# Designing a minibinder against a DUF4367 domain-containing protein

The target was a DUF4367 domain-containing protein from Flavobacterium sp. 316.

Target sequence: MSTKNMSTQKFKGYNNLNRNNYNYTFVIPNGYEINVIEGGSEWKEKQFKYTDSSILYINNEKGVPTINYENIMSDTLSIKESFLSNASQDILTISGIDSQGKYWKNIKYKEINIGYLNVTEDKLKEFDEILSSLK

Starting binder: LFFLFLARQLMRQENPSPEAIKFLRKELKEYIEYAEKNGIDTGAYRKYLDEDVNVSTKEMLQDLNDFAESVERQIQ

Computed backbone of the complex, before any changes:
């Protein structure tokens, strides 16, 4: 774990009839700006935006959140098929490189996703350590 | 559940394309029919089927997300 002014964050897993009421924790470097997107009372994504444009996010999305925004419009049928497949899985890790050469990764763990976007290669180890700090 | 996911993915975007919004409206029509078959009142949300609704895209997406969450909660 890095020693560069880290902070512990919490995220509440969604309550499926009060059966899976669990608080997740993870450790991130300081120096972020928080952006929260809420869908009423049942869906939330927290984004931690760093000055180099890298983003760490965590959400309670049942599917896998859209990683490549350019494709959502022209490939909506494929996104529907991907949603149906991904929503049925409890654990799924996917990763890749976007059209600008920036790295992304999403780890789906039960009712939550934790992931990153816009990460340069020299930051990959640090961001992978963030994802592995989830507990 | 797909309509709720789609609304959420568009909410994550700063400037969703007009084509993505058009697809969302097609999915909304089907979703409204689904909700009505299950006895849910959808009248407050039918305005979003039209392109000329006088509401920002961000407000529309928030409203549609809230609608879909309510529908899923009622059907469960």
């Amino acid at each position: 774990m890095s020693t560069k002014n880290m902070s512990t964050q919490k995220f509440k897993g969604y309550n499926n009839l009060n059966r899976n009421n669990y608080n997740y924790t993870f450790v991130i470097p300081n120096g972020y700006e928080i952006n929260v997107i809420e869908g009423g009372s049942e869906w939330k994504e927290k984004q931690f935006k760093y000055t180099d444009s890298s983003i760490l996010y965590i959400n309670n999305e049942k599917g896998v959140p859209t990683i490549n925004y350019e494709n959502i419009m022209s490939d909506t049928l494929s996104i529907k098929e991907s949603f149906l497949s991904n929503a049925s899985q409890d654990i799924l890790t996917i990763s890749g490189i976007d059209s600008q050469g920036k790295y992304w990764k999403n780890i789906k763990y039960k009712e939550i996703n934790i992931g990153y976007l816009n990460v340069t290669e020299d930051k990959l180890k640090e961001f992978d350590e963030i994802l592995s700090s989830l507990k | 559940l797909f309509f709720l996911f789609l609304a959420r993915q568009l909410m994550r975007q700063e400037n969703p394309s007009p084509e993505a919004i058009k697809f969302l409206r097609k999915e909304l029509k089907e979703y409204i029919e689904y909700a009505e078959k299950n006895g849910i009142d959808t009248g407050a949300y039918r305005k979003y089927l039209d392109e000329d609704v006088n509401v920002s895209t961000k407000e529309m997406l928030q409203d549609l997300n809230d609608f879909a969450e309510s529908v899923e909660r009622q059907i469960q």

All structures here, and all gains, losses and ties in binding, were computed rather than measured.

## Contacts around the target's Met73 and Trp43

The first design, E19L, was expected to reduce affinity relative to the starting binder, the initial reference. Glu19, in binder helix 2, had packed on the target's Met73. Leucine might seem a natural partner for methionine, but the mutant could not be placed reliably, leaving the loss unexplained.

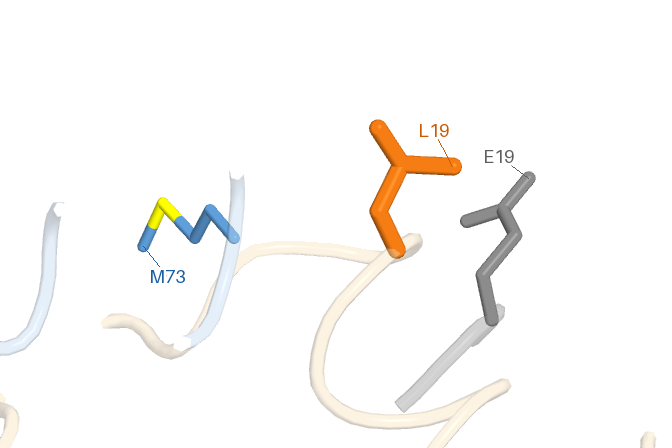
E19L beside the target's Met73, with the old side chain gray, the new one orange and target residues blue. These views use one predicted model apiece and draw its polar contacts as dashes; the discussion ignores those that don't recur across predictions.

With R8W+Q13V, computed binding went down. In binder helix 1, Arg8 had rested on the target's Trp43 and Gln13 on its Tyr69. The new pose was uncertain. Tryptophan's bulk or valine's weak helix preference could have been responsible.

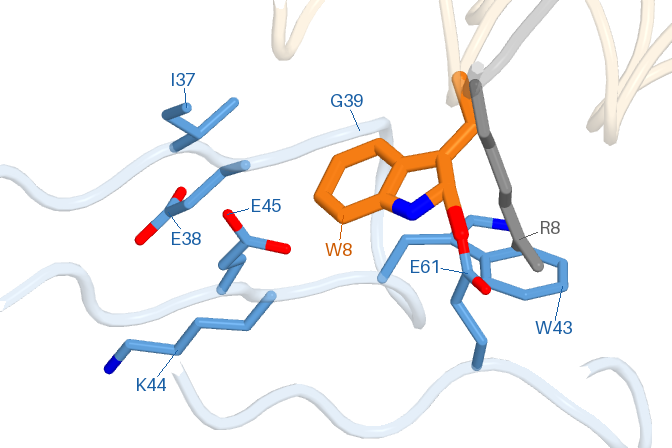
R8W near the target's Ile37, Trp43, Glu45 and Glu61.

R8L+Q9N+L10F was computed to be unfavorable. Besides the binder's Arg8, it replaced Gln9, which hydrogen-bonded to the target's Thr66 backbone, and Leu10, which grazed the target's Ile72. The shorter asparagine may not have reached that backbone, though no dependable pose emerged to show this.

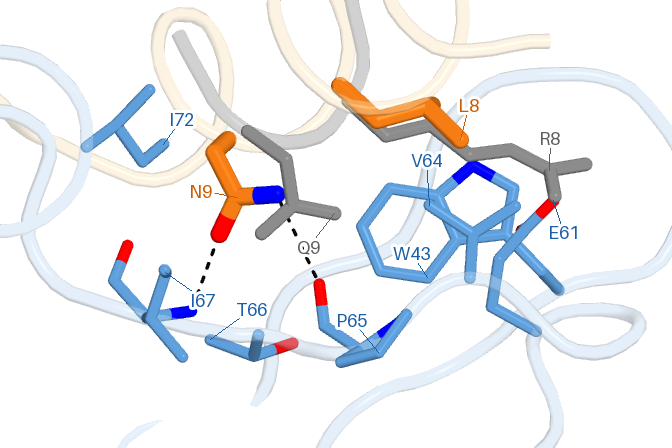
Q9N and R8L near the target's Trp43, Pro65 and Thr66.

## Helix 3 and the target's Gly39 to Glu42

S17F+N65K+E69H was expected to reduce affinity. The binder's loop residue Ser17 had only brushed the target's Met73, while Asn65 and Glu69 in helix 3 hydrogen-bonded to the target backbone at Gly39 and Ser41. Removing Glu69 should have eased repulsion from the target's Glu42, but any benefit was hidden in a design with no clear binding mode.

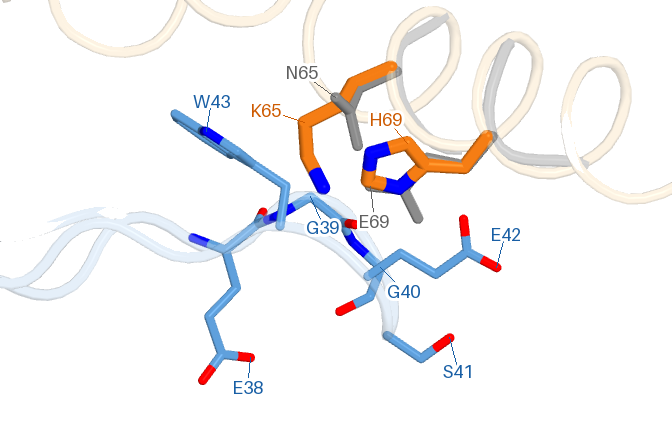
E69H and N65K, overlaid on the reference pose, near the target's Gly39, Ser41 and Glu42.

N65S left computed binding essentially unchanged and was not kept. Serine lost the hydrogen bond to the target's Gly39 and made only glancing contact. The binder's Glu69 meanwhile gained packing on the target's Gly40 and a hydrogen bond to its Glu42 backbone, perhaps compensating.

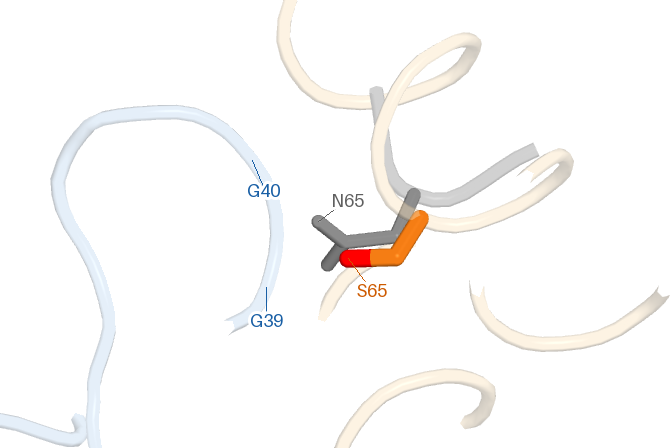
N65S beside the target's Gly39 and Gly40.

## Charged contacts and the target's Phe83 patch

Computed binding fell with R12I+D66H. The binder's Arg12 had packed on the target's Trp43 and Pro65, formed a salt bridge with Glu45, and hydrogen-bonded to Tyr69 and the Thr66 backbone. Isoleucine cannot supply those polar interactions. However, the binder's Asp66, which had bonded to the target's Gly40 backbone, changed too, and the resulting pose was unreliable.

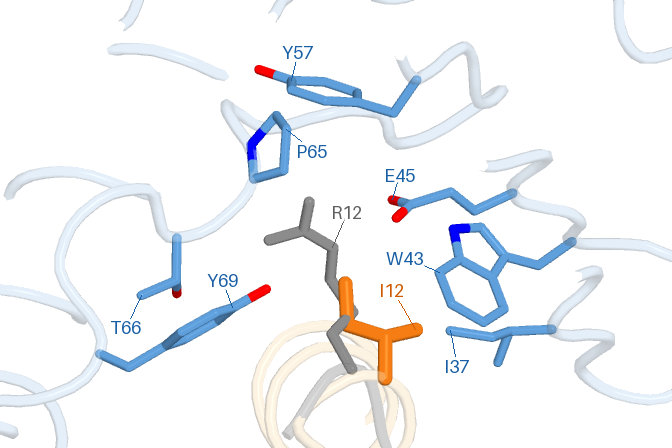
R12I, overlaid on the reference pose, near the target's Trp43, Glu45 and Thr66.

For R12L+Q13A, the computed effect was unfavorable. Both replacements suit a helix, but leucine lacks the charge that paired with the target's Glu45, and alanine offers its Tyr69 little surface. Without a well-defined complex, these remained plausible explanations only.

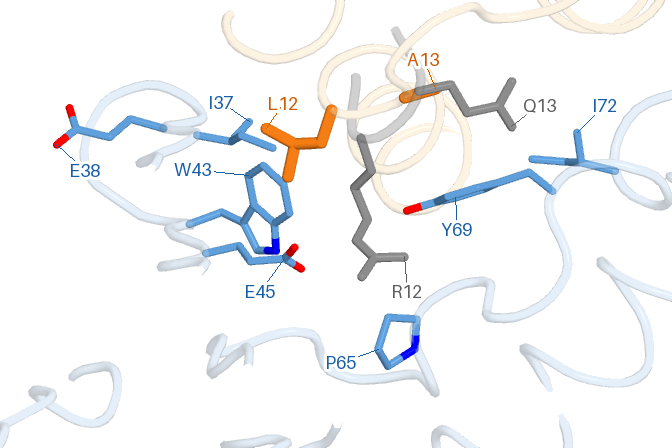
R12L and Q13A, overlaid on the reference pose, near the target's Trp43, Glu45 and Tyr69.

F2N+E69I was expected to reduce affinity. The binder's Phe2 had covered the target's Ile79, Lys80 and Phe83, a largely nonpolar patch poorly suited to asparagine. Isoleucine also removed the carboxylate of binder Glu69 from beside the target's Ser41. Either change could explain why this design found no convincing pose.

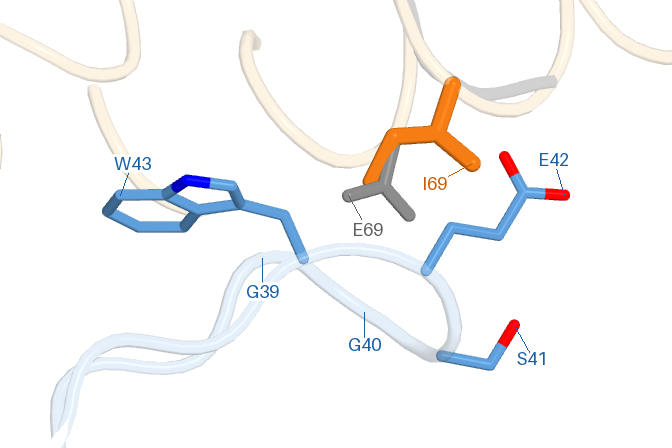
E69I, overlaid on the reference pose, near the target's Gly40, Ser41 and Glu42.

## Helix 1 and the loop that follows it

With L10Y+Q13L, computed binding went up sharply, and this design became the reference. The binder's Tyr10 packed on the target's Ile72, which leucine had scarcely reached, and Leu13 replaced glutamine against the target's Tyr69. Better nonpolar coverage of this target helix probably helped, although the mutations were not tested separately. Elsewhere, binder Gln9 lost packing on the target's Pro65 and Thr66, while binder Glu69 drew closer to the target's Gly40 and Ser41.

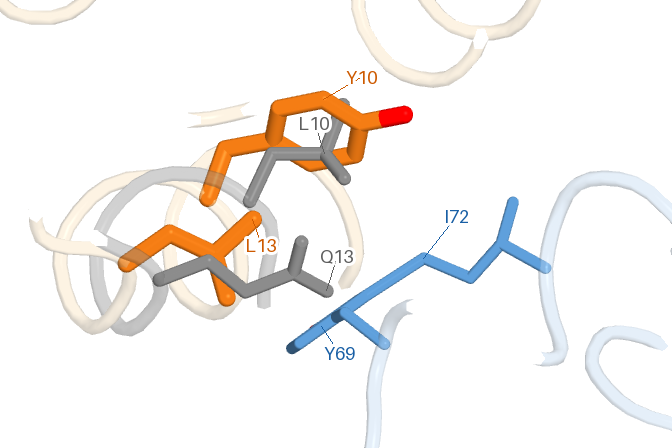
Q13L and L10Y beside the target's Tyr69 and Ile72.

F5R+M11K was computed to be strongly unfavorable. The binder's Phe5 had nestled among the target's Glu61, Gly63, Val64 and Phe83, and Met11 had leaned on its Trp43. Despite the nearby glutamate, burying charges at these sites was probably costly. No trustworthy pose was obtained.

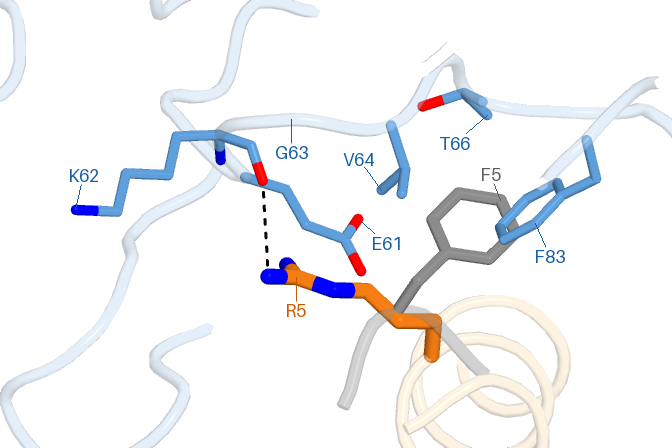
F5R near the target's Glu61, Val64 and Phe83.

A large drop in computed binding followed R12E+E69Q. Reversing the charge at binder position 12 likely turned the salt bridge with the target's Glu45 into repulsion. Glutamine may also have disturbed the hydrogen bonds from binder Glu69 to the target's Ser41 and Glu42, but the placement was too uncertain to tell.

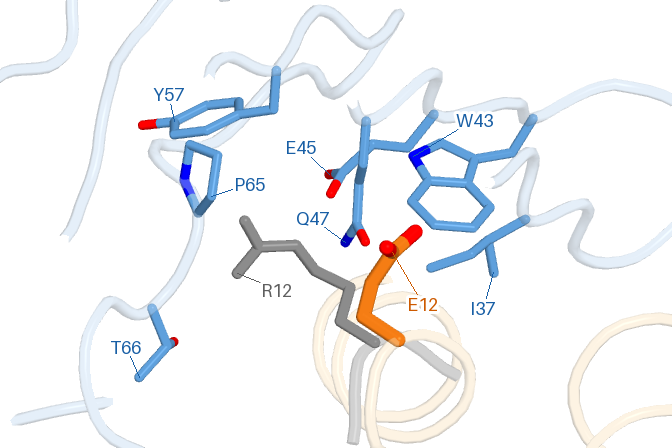
R12E, overlaid on the reference pose, near the target's Trp43, Glu45 and Gln47.

E14G was computed to be roughly neutral and was set aside. Glu14, in the loop after binder helix 1, had no lasting target contact. With glycine there, the binder backbone at positions 10 and 14 hydrogen-bonded to the target's Tyr69. Binder Glu69, however, lost contacts with the target's Ser41 and Glu42, possibly cancelling the gain.

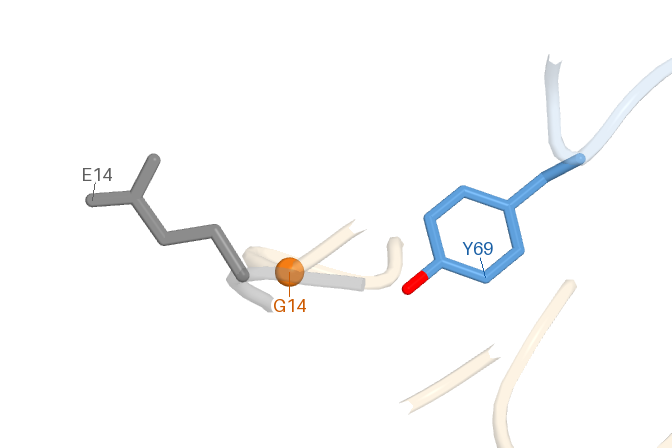
E14G beside the target's Tyr69.

## The interface rim and the binder's framework

L1Q+N65V was expected to enhance affinity and became the reference. Gln1 largely gave up leucine's contact with the target's Phe83. Val65 packed on the target's Gly39, as asparagine had in the outgoing reference, where it no longer made a hydrogen bond. Binder Arg8 traded a salt bridge with the target's Glu61 for a bond to the Gly39 backbone, Met11 also settled on that glycine, and Tyr10 lost its packing on the target's Ile72. The benefit may therefore have come from a shift in fit.

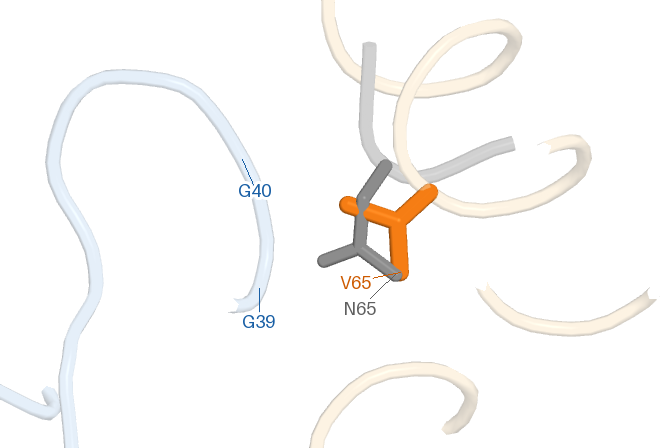
N65V beside the target's Gly39 and Gly40.

When E14G was tried on this reference, computed binding went up, and the mutation was carried forward. Glutamate had only skimmed the target's Lys49. The backbones of binder Gly14 and Tyr10 again bonded to the target's Tyr69, displacing bonds from binder Gln9 and Arg12, and the Arg12 backbone gained one to the target's Gln47. Glycine's flexibility probably let the helix end fit around Tyr69. The earlier tie shows that a mutation's computed value can depend on the surrounding sequence.

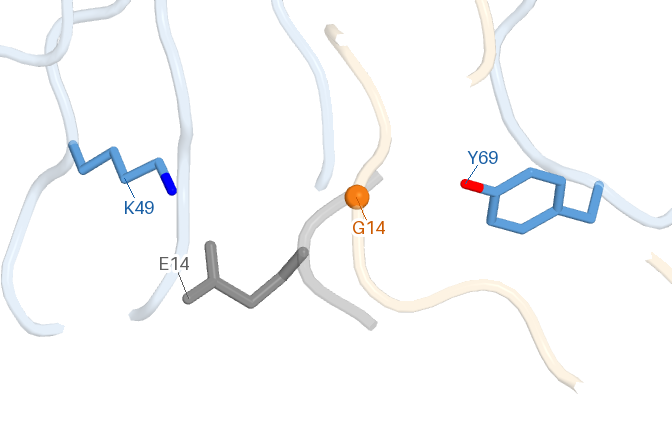
E14G near the target's Lys49 and Tyr69.

A7V+I32L+Y34K was computed to be favorable and became the reference. None of these positions, in binder helices 1 and 2, touched the target consistently before or after, and a salt bridge between binder Glu30 and target Lys80 disappeared. The contacts did not explain the gain, which may have reflected the binder's own folding.

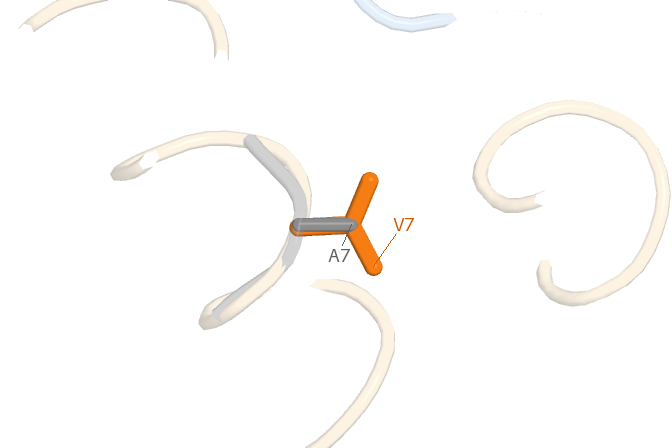
A7V, with no target residue close enough to be drawn.

Q1L+L13A+V65N was expected to reduce affinity greatly and was discarded. Binder Leu1 packed on the target's Lys62 and Phe83, and Asn65 still met its Gly39. Ala13 kept contact with the target's Tyr69 but lost leucine's hold on Asn68. The binder's Leu6 left the target's Ile72, and the Arg8 bond to Gly39 and Tyr10 bond to Tyr69 vanished. Because two mutations undid a favorable pair, alanine could not take all the blame.

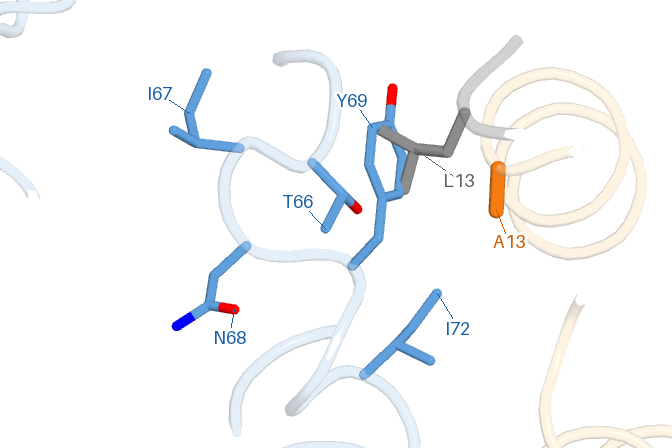
L13A near the target's Asn68, Tyr69 and Ile72.

## The interface as a whole

The best design carried L1Q+A7V+L10Y+Q13L+E14G+I32L+Y34K+N65V. It had a confidently modelled interface and far stronger predicted binding than the starting binder.

Final binder: QFFLFLVRQYMRLGNPSPEAIKFLRKELKEYLEKAEKNGIDTGAYRKYLDEDVNVSTKEMLQDLVDFAESVERQIQ

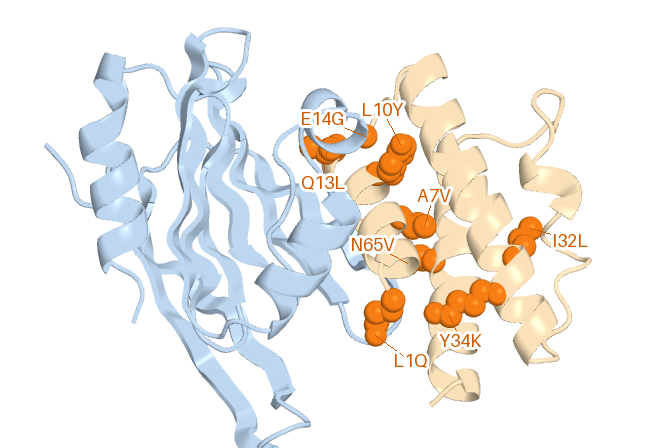
The final complex, with the target pale blue, the binder pale orange and side chains that differ from the start as orange spheres.

The predictions favored a binder whose first helix carried most of the interface. Aromatic Phe2 and Phe5 covered the target's Ile79 and Phe83. Leu6, Tyr10 and Leu13 supplied sizeable nonpolar surfaces for the target's Tyr69 and Ile72, supported by helix 2, with a flexible Gly14 alongside. The binder's Arg12 provided a long, positive side chain for the target's Trp43 and Glu45, while Arg8 and Gln9 bonded to exposed target backbone. In helix 3, compact Val65 lay on the target's Gly39, and Glu69 hydrogen-bonded around its Ser41.

The predictions disfavored leucine at binder position 19. They also disfavored designs that replaced Arg8, Arg12 or Glu69, put polar or charged residues at positions 2, 5 or 11, or shortened residue 13, though those changes were only ever tested in combination with others.